# Nanobody substitutions at the surface of a DUF6036 protein

The target was a bacterial DUF6036 domain-containing protein: MELHSIEEIAKVLNAEKIRYIVVGGLAVNAHGYQRFTNDIDLVISLEPDNIRRALYALISIGYNPSVPISPEDFAVAENRATWHEEKSMLVLKLWSDSHRRTPINVFIREPFDFDAEWEKVIYTAMGDVAKIPILSYNALIRMKEEAGREKDLLDISALRKLDPYRS

The starting nanobody, numbered sequentially along its chain, was: DVQLVESGGGVVQPGGSLRLSCVASGYTLSDYFMGWYRQAPGKEREKVAHITGGGFTLYADSAKGRFTISRDESKNTVYLQMNSLRPEDTAAYYCRAVDYLTGTDYWGQGTLVTVSS

Every structure and binding outcome described here was computed, and none was measured.

## CDR2 and the target's strand

The first variant was G54S/T57R, in the nanobody's CDR2. G54 had only grazed target Q34 and M126, while T57 made backbone hydrogen bonds with target strand residues T124 and A125. Predicted affinity increased greatly, and this became the incumbent. S54 hydrogen-bonded to Q34. R57 kept the strand pairing, lay against A125 and bonded to the target's G127 backbone. Either substitution could have helped anchor the loop.

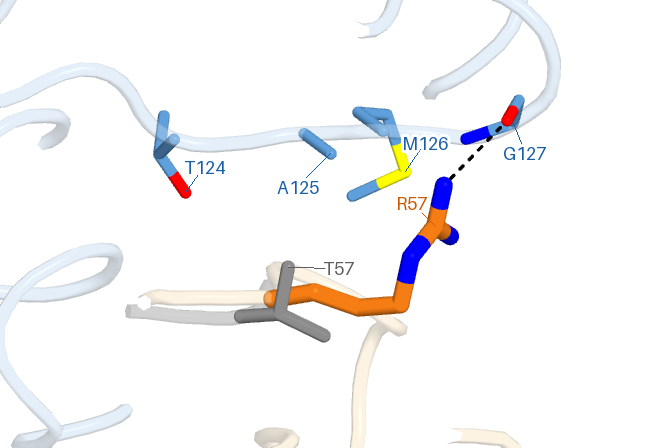
T57R beside target T124, A125, M126 and G127, with the old side chain gray, the new one orange and the target blue. Here and below, any dashes link polar atoms that lie close in one sampled model; the text goes by what most predictions agree on, which may be fewer bonds.

L58Y replaced a CDR2 leucine that rested on target H31 and I122. The variant was predicted to bind much more weakly and was dropped. Tyrosine touched only I122, and neighboring F56 and R57 lost contacts with target T124. Its length or hydroxyl may have disturbed the fit along the strand.

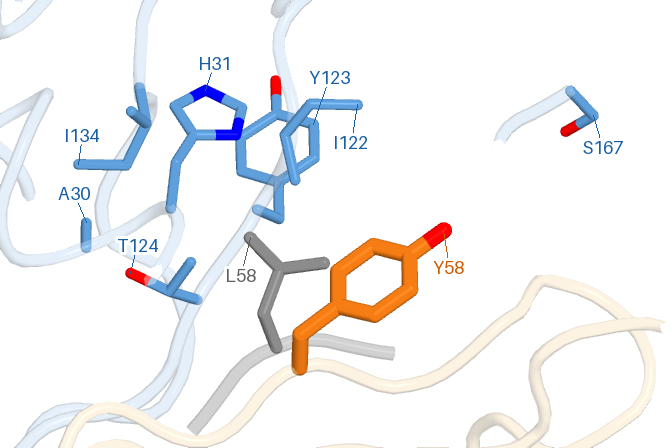
L58Y near target A30, H31, I122 and T124.

## CDR3, the target's tail and the neighboring strand

Y100T shortened a CDR3 residue that lay against target Q34. The variant was superior by the score and became the incumbent. T100 met target L162, and the pose shifted along the target's C-terminal tail: nanobody F33 gained P164, while framework Y37 traded Y165 for S167. Removing the bulky ring probably allowed this reseating.

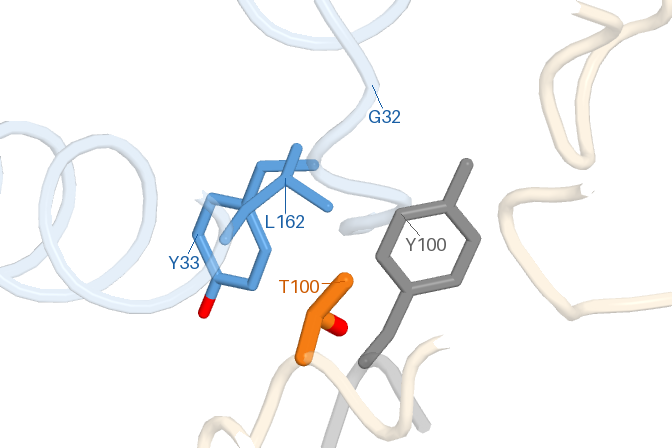
Y100T near target G32, Y33 and L162, with the old binder laid onto the new pose.

L58E put a charge in place of the leucine, which now contacted target I122 and Y165. Predicted affinity fell sharply, and leucine stayed. No reliable pose emerged, but burying a carboxylate against these largely nonpolar side chains would plausibly be costly.

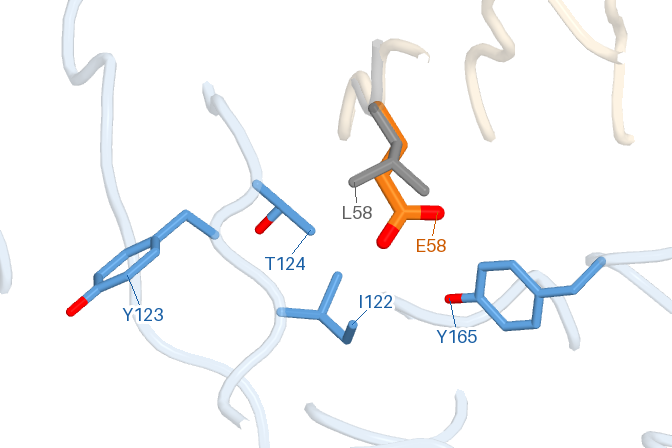
L58E near target I122, T124 and Y165, with the variant laid onto the earlier design's pose.

R57K/L101K changed the arginine that engaged target A125 and G127, along with a CDR3 leucine that brushed target K161. This pair was predicted to bind more weakly and was set aside. K57 kept only the backbone pairing with A125, and K101 found no stable partner. Lysine may have been a poor stand-in for arginine's broad hydrogen-bonding group, though the second substitution could also have contributed.

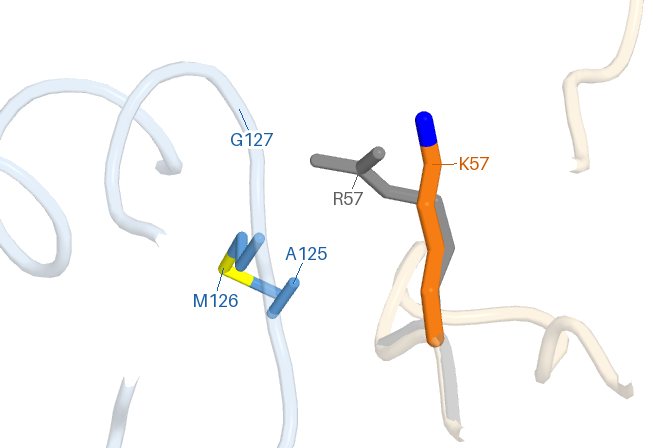
R57K beside target A125, M126 and G127.

In G53N/R96V, the CDR2 glycine had scarcely reached target Q34. The CDR3 arginine had bonded to the target's L162 backbone and lain against R166, despite their like charges. The variant was far inferior by the score and was discarded. Its pose was too uncertain to read. Valine cannot make that side-chain hydrogen bond, and asparagine may have strained CDR2, but their effects were not separated.

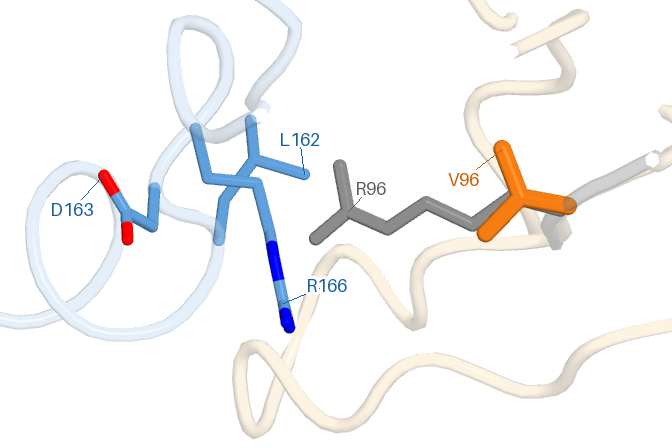
R96V near target L162, D163 and R166, with the variant laid onto the earlier design's pose.

L58I/G103P altered the leucine on target I122 and Y165 and a CDR3 glycine at the fringe of target K161. Predicted affinity decreased steeply, so neither was kept. I58 touched I122 and T124, while P103 met K161 and Y165. Nanobody F33 and K47 both lost target P164, suggesting that the branched isoleucine or the rigid proline had unsettled the tail.

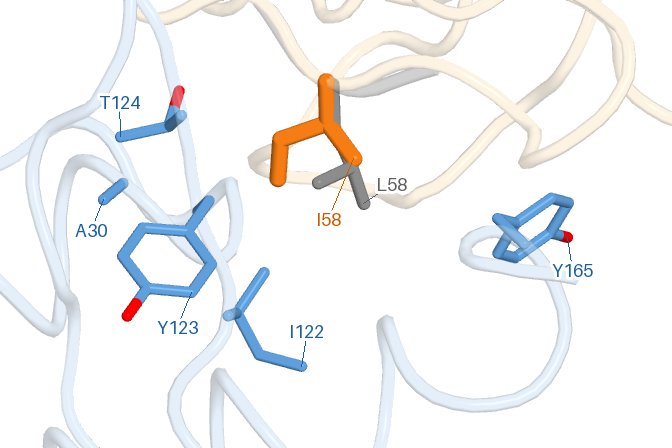
L58I near target A30, I122, T124 and Y165.

R57K/T100V combined lysine at the A125 and G127 contact with a change to the threonine on target L162. Much weaker binding was predicted, and the incumbent stood. K57 again retained just its backbone pairing, and V100 left L162, only skimming target Y33. Valine is about threonine's size, so the larger decline than with R57K/L101K hinted at a role for the hydroxyl, without isolating it.

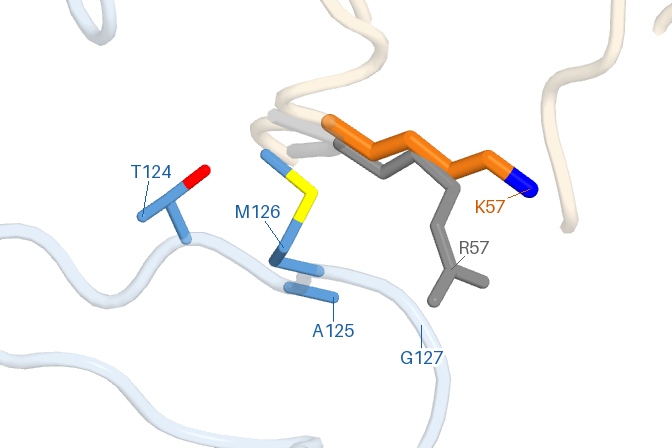
R57K beside target T124, A125, M126 and G127.

## CDR2 between the target's helix and strand

S54L/R57I placed hydrophobic residues where serine had bonded to target Q34 and arginine had engaged A125 and G127. The variant was predicted to bind far more weakly and was not retained. L54 touched target N29 and Q34, keeping only its backbone bond to Q34. I57 paired with the T124 and A125 backbone but lost G127, and the pose shifted. The added nonpolar contact apparently could not replace the side-chain hydrogen bonds.

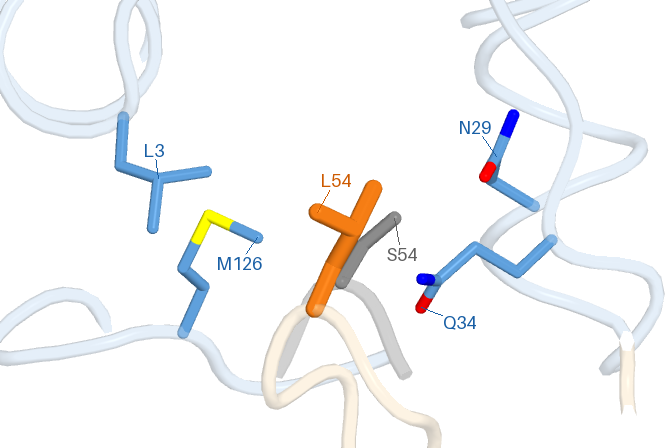
S54L near target L3, N29, Q34 and M126.

T52G/L58F removed a CDR2 side chain resting on target G32 and enlarged the leucine on I122 and Y165. By the score it was far inferior, and it was dropped. G52 made no lasting contact, F58 touched only I122, and nanobody S54 lost its side-chain bond to target Q34. Glycine may have loosened the loop, although the pair left the cause open.

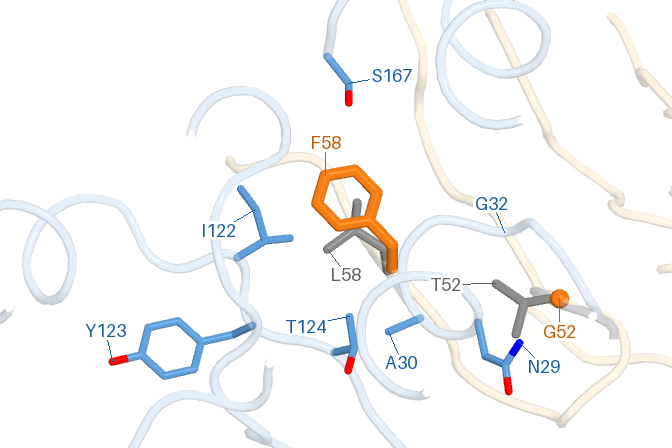
T52G and L58F near target N29, A30, G32, I122 and T124.

R57T alone restored the starting threonine in place of the arginine on target A125 and G127. Predicted affinity decreased, so arginine remained. The backbone pairing with A125 survived, but the packing against it and the G127 bond disappeared. This indicated that arginine's side chain contributed something beyond the strand pairing.

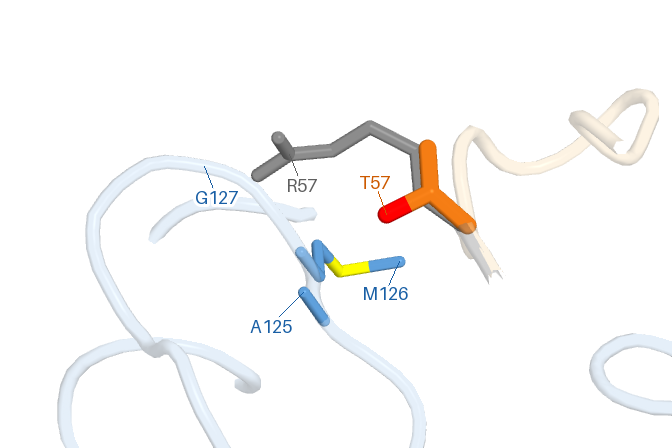
R57T beside target A125, M126 and G127.

F56W/L58F enlarged two CDR2 residues. F56 had sat against target L26, N29, A30 and M126, and L58 against I122 and Y165. The variant was predicted to bind more tightly and became the incumbent. W56 gave up N29 but reached target I132 and I134, while F58 kept the leucine's partners. Tryptophan probably filled the hydrophobic patch between helix and strand more fully, though neither substitution was tried alone.

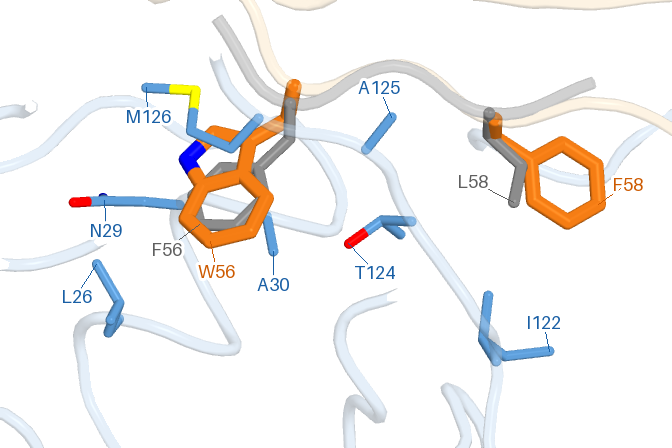
F56W and L58F near target L26, N29, A30, I122, T124 and M126.

T52S/G55Q trimmed the threonine on target G32 and added a side chain to a CDR2 glycine that grazed A125 and M126. A large decrease in predicted affinity left the incumbent in place. S52 kept G32 and bonded to target Q34 and the N29 backbone, while Q55 met target L3 and M126. These added contacts did not explain the result; the loop may have needed glycine's flexibility or threonine's methyl group.

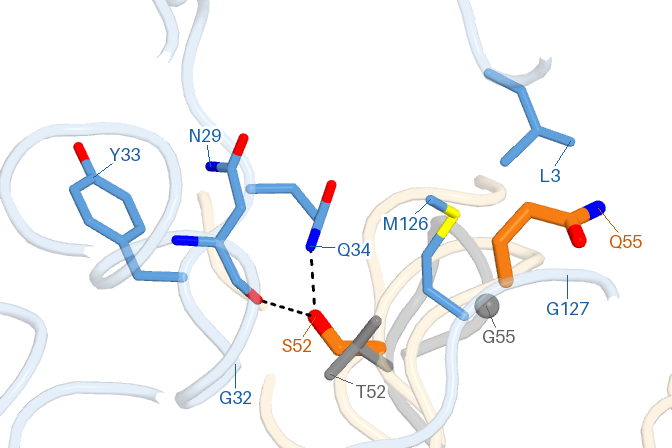
T52S and G55Q near target L3, N29, G32, Q34 and M126.

F33L/T52I changed the CDR1 phenylalanine that spanned target G32, L162 and P164, together with the threonine on G32. It proved far inferior by the score and was discarded. L33 no longer reached G32, and I52 added target Q34. Nanobody R96 also lost its bond to L162 and its packing on R166, so altered packing around G32 may have spread to the tail.

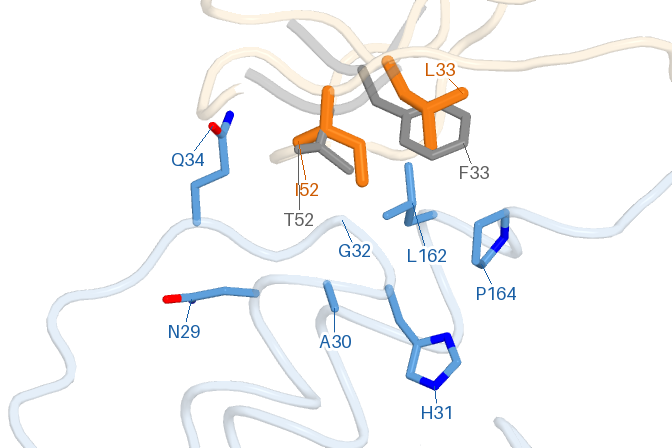
F33L and T52I near target G32, Q34, L162 and P164.

S54H/W56Y replaced the serine, by now only lightly touching target Q34 and M126, and the tryptophan in the hydrophobic patch. The variant was predicted to bind much more weakly and was not kept. H54 bonded to Q34 and lay against it. Y56 touched target L26, N29, A30, T124 and M126 but missed I132 and I134. That shallower, more polar fit was a plausible cause, though histidine could have shared responsibility.

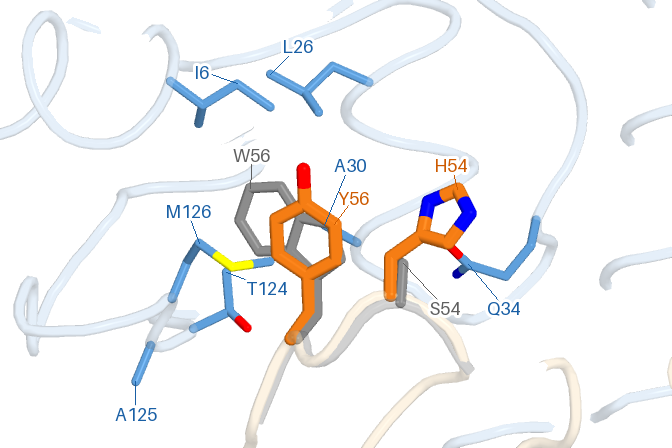
S54H and W56Y near target L26, A30, Q34, T124 and M126.

## The whole interface

The best design carried G54S/F56W/T57R/L58F/Y100T. It was predicted to bind far more tightly than the start, with a confidently modelled interface.

Its sequence was: DVQLVESGGGVVQPGGSLRLSCVASGYTLSDYFMGWYRQAPGKEREKVAHITGSGWRFYADSAKGRFTISRDESKNTVYLQMNSLRPEDTAAYYCRAVDTLTGTDYWGQGTLVTVSS

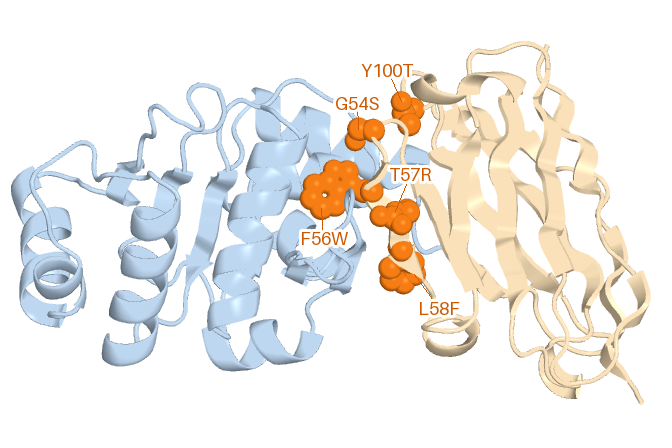
The final complex, with the target pale blue, the binder pale orange and the side chains that differ from the start as orange spheres.

The predictions favored a binder centered on CDR2. Position 56 suited a large aromatic, tryptophan, reaching target L26, A30, M126, I132 and I134. Position 57 suited arginine, which paired with the target's strand at A125 and bonded to the G127 backbone. Position 58 accepted leucine or, alongside W56, phenylalanine against target I122 and Y165. Tyrosine or glutamate there sharply lowered predicted affinity.

At the target's tail, the predictions favored threonine over tyrosine at binder position 100. The best design also kept F33 and V98 against target L162, R96 bonded to the tail's backbone, and D105 in a salt bridge with target R166.

Paired substitutions gave less certain support for keeping binder F33, T52 and R96, a small serine at 54, and glycines at 53, 55 and 103. The predictions argued against adding bulk at those small residues or giving up the arginine at 57, even when the variant gained contacts elsewhere.